Mutating a minibinder against a Lachnospiraceae dinitrogenase iron-molybdenum cofactor biosynthesis domain-containing protein

The binder covered the edge of a beta sheet, a neighboring helix and the hydrophobic groove between them. This surface belonged to a dinitrogenase iron-molybdenum cofactor biosynthesis domain-containing protein from Lachnospiraceae, of which the sequence here may be a single domain. All structures and outcomes were computed predictions, and none was measured.

Target sequence: MIIAVTYDPDNKEVFQHFEETRFFKLYNIEKNVIIDSSVASTDGQGHCALAGILRRIGVNAVICGDIEDNALVTLAQLGIRVFDGVYGSCDEAAEQFAKGNLDCCESTANCDMEEARLA

Starting minibinder, 68 residues: NPPSANGIMTLSDMLAAARIVDRLERAGELRASALSERERRLIRFIARDARFFSRRYGRRIRELAAQQ

Backbone model:
């Protein structure tokens, strides 16, 4: 399984703005274990192009901080699971994902919908 | 596009490698001899991270690199 985490190289933490991320950290996960990881540059690509690239290379899930609805919908339509609202170390976030300790965006998306309804 | 500066893999390079595989599979000839020198360099560079592709692309990329 391949996952991508929005990555800030200055502090190795989850980069908070999905649409502005300049890097992803890619993790190869097998049977709940991180086998390896590597950093890839987005090379300034926009989020629509990024979603298509992630799908084409076989990324199964994205971990990020804040993400706009358009990007979230694009990823979902490509069959990529989204785990948003994550902060702190990328390696720790990926480890929590591998253990099954991150909730899917479905729970977070419902919270976002609740907020939009209240707003 | 050229390989990324300082040896950092770009998502554009990964996509370019996947497109090479698709082209060669469509042509029925998965051989490094069908690649330009620039494409051979890209495949060698990307093969270091073939494990971050789907199983299909990762296998084909490694095969093309091994022929070099």
């Amino acid at each position: 399984m391949i996952i991508a985490v929005t990555y800030d190289p200055d502090n190795k933490e989850v980069f908070q703005h999905f649409e502005e991320t300049r890097f992803f950290k890619l993790y190869n996960i097998e049977k709940n274990v991180i086998i390896d990881s590597s950093v890839a540059s987005t090379d300034g690509q926009g989020h629509c192009a990024l979603a298509g690239i992630l799908r084409r290379i076989g990324v199964n899930a994205v971990i990020c901080g804040d993400i706009e609805d358009n990007a979230l919908v694009t990823l979902a339509q490509l069959g990529i699971r989204v785990f948003d609202g994550v902060y702190g170390s990328c390696d720790e976030a990926a480890e929590q994902f591998a253990k099954g300790n991150l909730d899917c965006c479905e729970s977070t998306a419902n919270c976002d919908m609740e907020e939009a309804r209240l707003a | 596009n050229p390989p990324s500066a300082n040896g950092i893999m770009t998502l554009s390079d990964m996509l370019a490698a996947a497109r090479i595989v698709d082209r060669l599979e469509r042509a029925g000839e998965l051989r490094a001899s069908a690649l330009s020198e620039r494409e051979r360099r890209l495949i060698r560079f990307i093969a270091r991270d073939a494990r971050f592709f789907s199983r299909r692309y990762g296998r084909r990329i490694r095969e093309l690199a091994a022929q070099q």

In the starting model, the binder's first helix and the loop before it met the target around S41 and I53, while a later binder loop reached from target D36 to I57. Each design was made from the best one so far, called the working design, and compared with it.

The first design was L11->I + L15->Y + F52->K. In the binder's first helix, L11 had rested against target F24, A40, T42 and I53, and L15 against I53 and R56. Binder F52, in the later loop, had covered target strand residues L26 to N28 and D36 to S38. The design scored far below the start. It could not be placed reliably on the target, perhaps because two hydrophobic contacts changed shape while a third became charged.

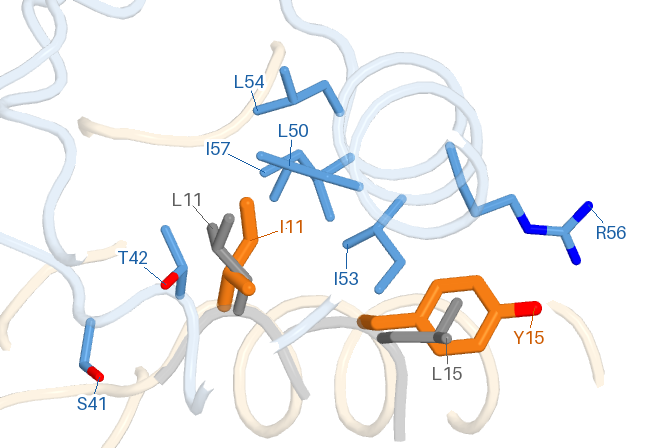
L11->I and L15->Y near target I53, L54 and R56, with old side chains gray, new ones orange and target residues blue. Only one of the repeated predictions is pictured each time, with dashes for its possible hydrogen bonds; the text follows the consensus of the predictions, so the two can differ.

M9->Y + T10->L altered the loop before the first helix, where binder M9 had shared a backbone hydrogen bond with target S41 and T10 had touched S41 and D43. This pair scored far below the working design and gave no dependable complex. Bulkier side chains may have disturbed the backbone pairing.

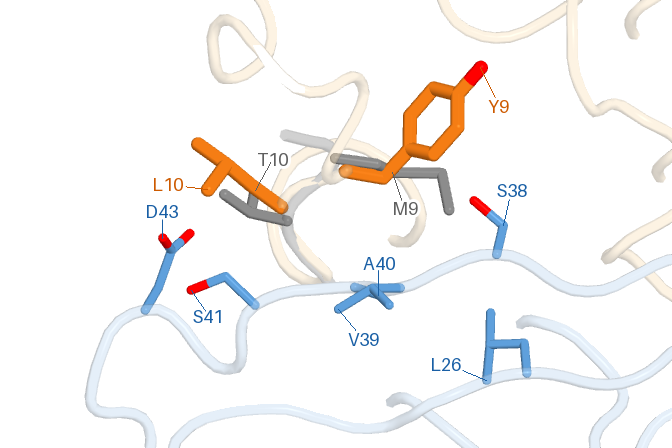
M9->Y and T10->L beside target V39, A40, S41 and D43.

In T10->N + F52->Q, amides replaced the threonine beside target S41 and D43 and the ring lying on the target's sheet. The result scored below the working design. Binder N10 kept only S41, and Q52 hydrogen-bonded to target D36 and touched S37 and S38, but left L26, Y27 and N28. The polar bond probably did not make up for the lost packing.

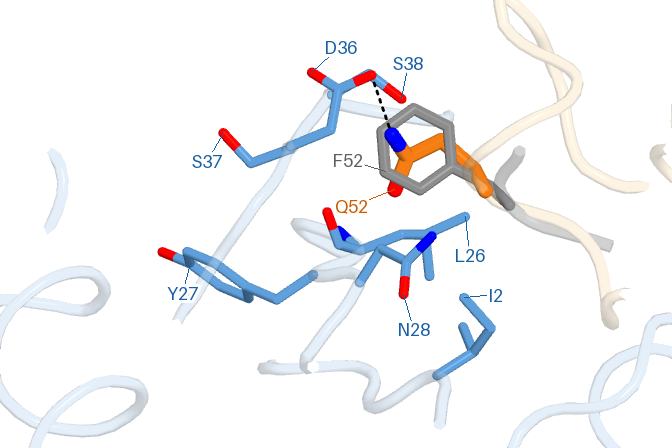
F52->Q among target L26, Y27, N28 and D36.

L11->W + D22->S + R51->A changed the binder's leucine in the groove and two charged residues: D22 had formed a salt bridge with target R56, and R51 one with target D36. It scored far below the working design, with no trustworthy placement. Tryptophan may have been too large for the groove, although losing the charges could also have mattered.

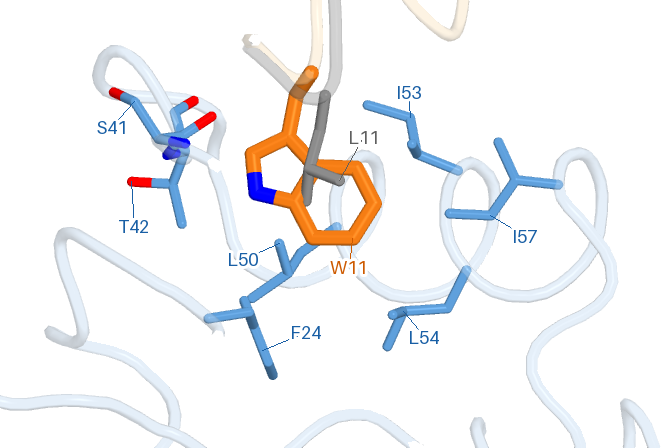
L11->W beside target F24, I53 and L54.

Next came L11->D + D49->E + F52->I. Binder L11 and F52 had occupied the groove and the sheet, while D49, in the second helix, had only grazed target S38. This design scored far below the working design, and its position on the target was uncertain. Burying a carboxylate among hydrophobic residues is costly, making D11 a plausible but unproven cause.

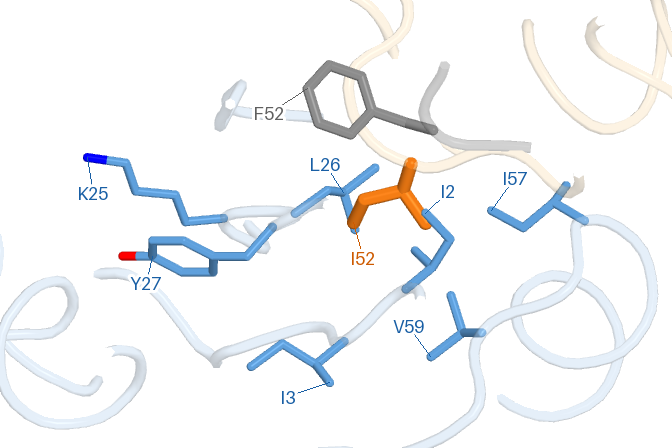
F52->I, laid onto the earlier design's pose, near target I2, L26, Y27 and I57.

I8->V + T10->V + R51->K made modest changes in the binder's loops. I8 had brushed target V39 and S41, T10 had touched S41 and D43, and R51 had paired with D36 and made a backbone hydrogen bond to N28. The design scored about level with the working design and was not kept. V8 now met target A40, V10 met D43, and K51 preserved the arginine's interactions, as might be expected of another long cation. Binder Y57 lost its hydrogen bond to target R56, suggesting that this bond was dispensable.

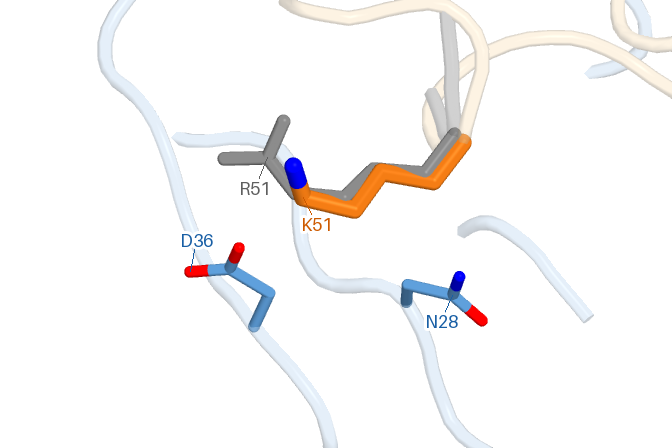
R51->K next to target N28 and D36.

L15->W + R51->T + F52->T enlarged the residue against target I53 and R56 and shortened the two beside target N28 and D36. It scored below the working design. W15 kept the leucine's partners, T51 exchanged the salt bridge to target D36 for a hydrogen bond, and T52 reached only S37 and S38. Elsewhere, binder L11 gained target L54 and binder Y57 lost its bond to R56. Reduced coverage of the sheet was a likely cost.

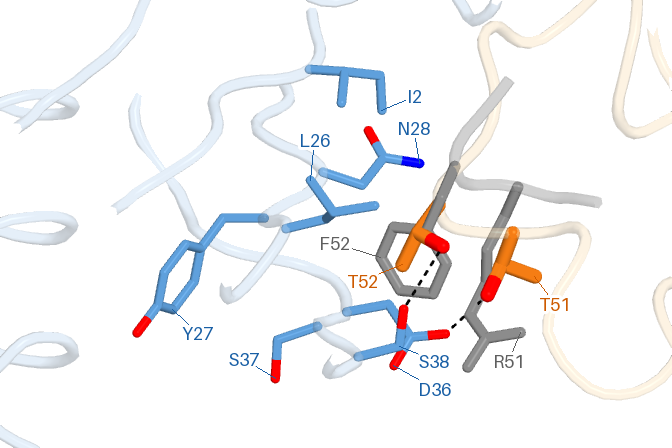
F52->T and R51->T by target N28, D36, S37 and S38.

M9->D + Y57->E put acids at the binder position paired with target S41 and at the third-helix position hydrogen-bonded to target R56. Together they scored below the working design. D9 retained the backbone bond, whereas E57 hardly reached R56. Since the tyrosine's bond had been lost before without an evident penalty, the contacts did not fully explain the drop.

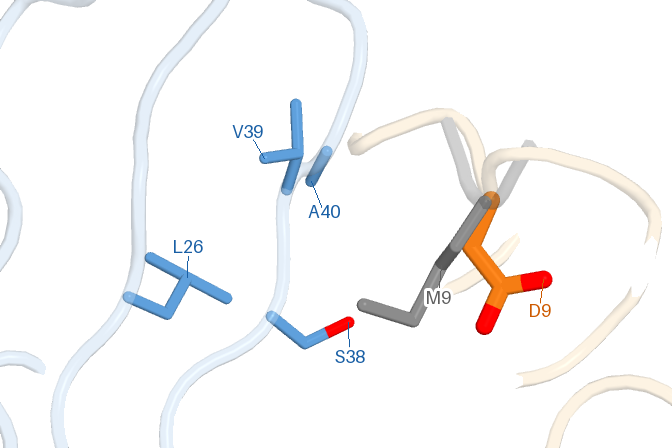
M9->D near target L26, S38, V39 and A40.

F52->W + Y57->Q enlarged the ring on the target's sheet and replaced the tyrosine bonded to target R56. This scored below the working design. W52 kept the phenylalanine's partners and added target I2, while Q57 only skimmed R56. However, binder T10 lost target D43, M14 lost L26, and R51 lost its backbone bond to N28. The larger ring may have nudged the binder out of position.

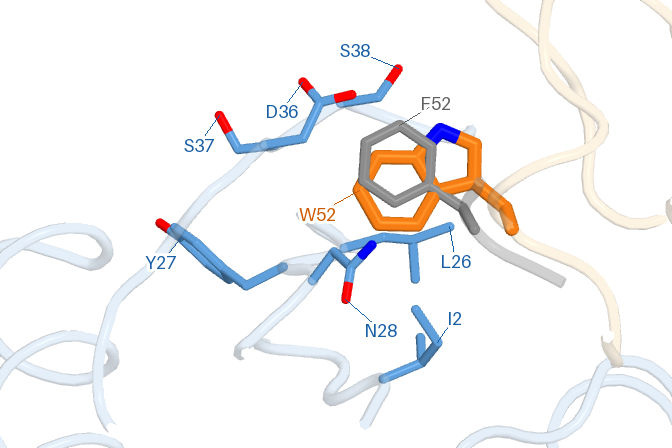
F52->W against target I2, L26, Y27 and N28.

T10->S + R51->E + F53->Y involved three binder loop residues: T10 by target S41 and D43, R51 bonded to N28 and D36, and F53 against I57. The combination scored above the working design and replaced it. S10 hydrogen-bonded to target D43, and Y53 stayed on I57. E51 gave up both of the arginine's bonds and set its negative charge near D36, which would normally be unfavorable. The serine's bond may have outweighed this, but no mutation was tested alone.

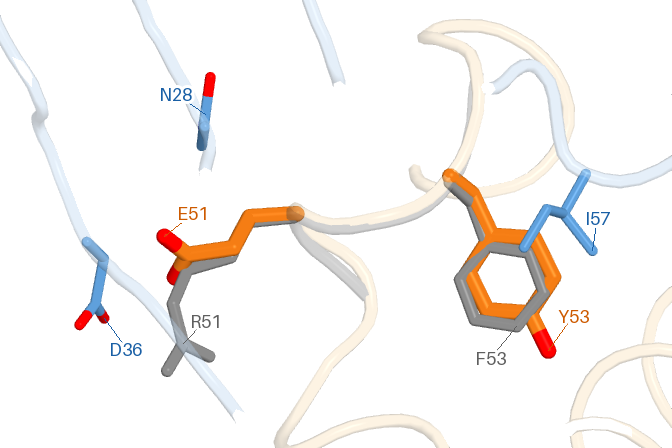
R51->E and F53->Y with target N28, D36 and I57.

M9->I + L11->A + M14->L followed. Binder M9 had paired with target S41, L11 had sat among F24, A40, I53 and L54, and M14, on the same helix, had touched L26 and I57. The design scored far below the new working design. No reliable arrangement emerged, possibly because alanine left the groove underfilled while the residues around it changed shape.

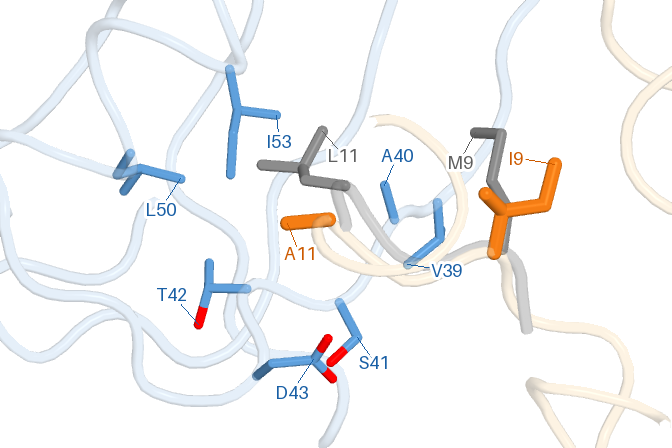
L11->A and M9->I near target A40, S41 and I53.

E51->Q + F52->L neutralized the binder's charge next to target D36 and made the residue across the sheet aliphatic. It scored below the working design. Q51 recovered the backbone bond to target N28, and binder R55 gained a salt bridge with target E30, but L52 lost Y27, N28 and D36. Broad aromatic packing appeared to count for more than these polar gains.

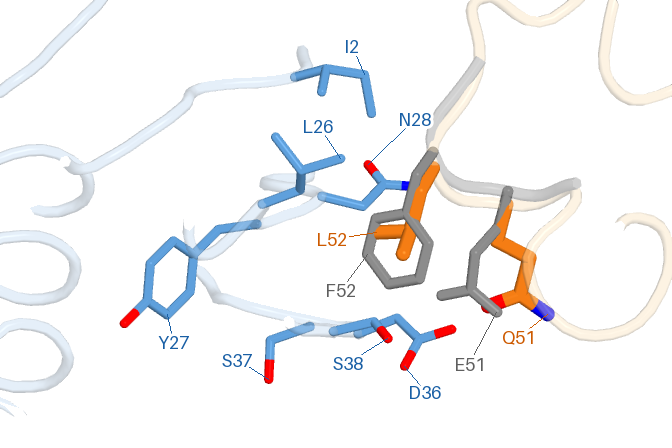
F52->L and E51->Q beside target L26, N28, D36 and S38.

With L11->R + E51->D, a cation replaced the leucine against target F24, A40, I53 and L54, and the acid beside target D36 was shortened. The pair scored far below the working design, leaving no convincing complex. Arginine was probably too long and too polar for this hydrophobic site.

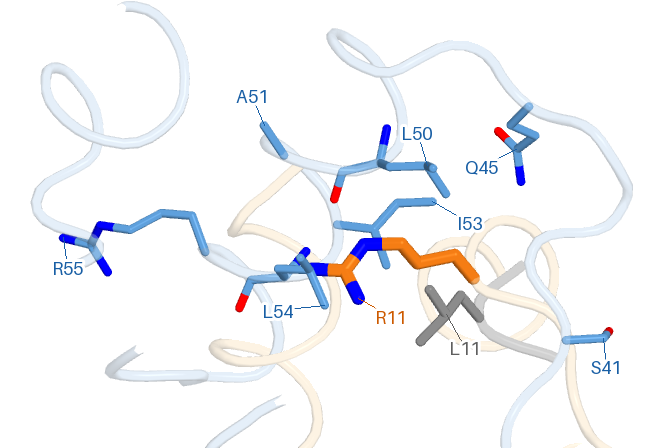
L11->R, laid onto the earlier design's pose, near target L50, I53 and L54.

S4->N + D49->Y changed a binder loop residue with no persistent target contact and the second-helix aspartate, which by then hydrogen-bonded to target S38. Scoring above the working design, it was carried forward. N4 still had no lasting partner, while Y49 lay against S38. The ring's wider contact with the strand was the likelier source of the gain, though an indirect effect of N4 was not excluded.

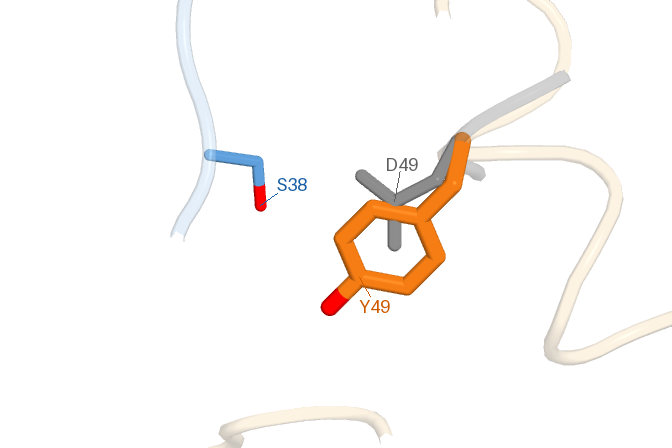
D49->Y beside target S38.

M14->Y + A18->Y + S54->Q enlarged three binder residues. M14 had touched target L26 and I57, A18 on the same helix had lacked a regular partner, and S54 had shared a backbone hydrogen bond with I57. This design scored far below the working design and could not be positioned with confidence. The two tyrosines may have crowded the target's helix.

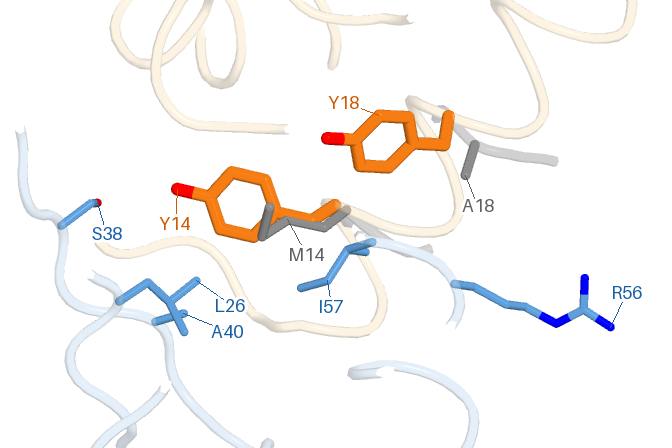
M14->Y and A18->Y near target L26, R56 and I57.

In I8->T + D13->E + R19->N, binder I8 had been touching target F23. On the first helix, D13 had made no consistent contact and R19 had sat near the like charge of target R56. The design scored above the working design and took its place. T8 rested on target V39, E13 remained without a partner, and N19 hydrogen-bonded to R56. Turning a repulsion into a hydrogen bond was a plausible reason, although the mutations were not separated.

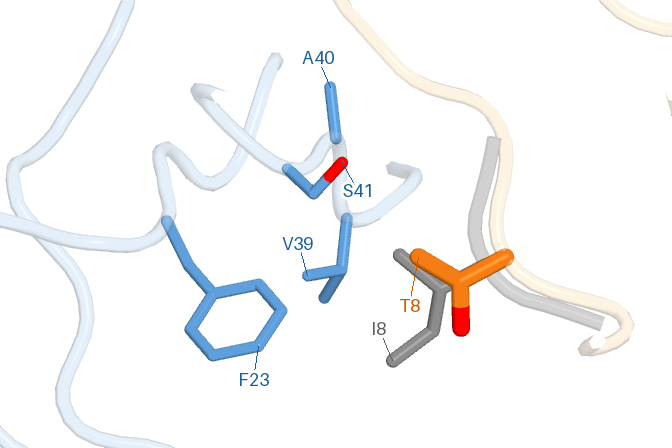
I8->T with target F23, V39, A40 and S41.

That design was the best overall. It scored far above the start, had a confidently predicted interface, and carried S4->N + I8->T + T10->S + D13->E + R19->N + D49->Y + R51->E + F53->Y.

Final sequence: NPPNANGTMSLSEMLAAANIVDRLERAGELRASALSERERRLIRFIARYAEFYSRRYGRRIRELAAQQ

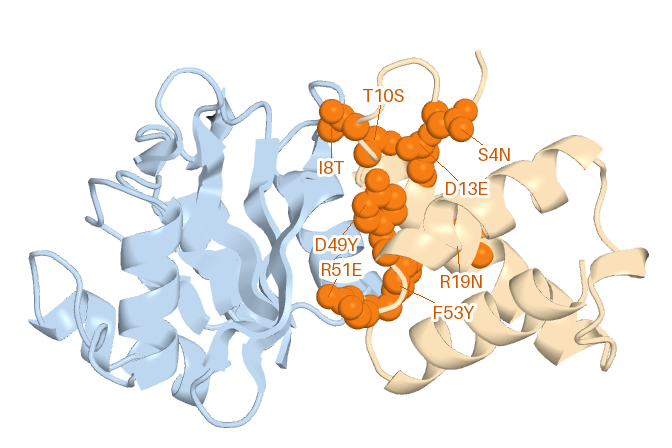
The final complex, with the target pale blue, the binder pale orange and side chains that differ from the start as orange spheres.

The predictions favored a binder that kept its hydrophobic anchors: L11 in the groove formed by target F24, A40, I53 and L54, and F52 across the target's strands. Binder M14, L15 and an aromatic residue at 53 extended this packing along the target's helix, while backbone hydrogen bonds tied binder positions 9 and 11 to target S41 and position 54 to target I57. Around that core, the favored designs had serine at 10 for target D43, tyrosine at 49 over target S38, and a neutral polar residue at 19 with an acid at 22 for target R56. Position 51 did not need a positive charge.

The predictions disfavored designs that changed the size, branching or charge of binder L11, replaced F52 with something smaller, more polar or larger, or added bulk at positions 9 and 10 or 14 and 18. Because mutations always came in groups, these preferences were inferred from combinations and not established one position at a time.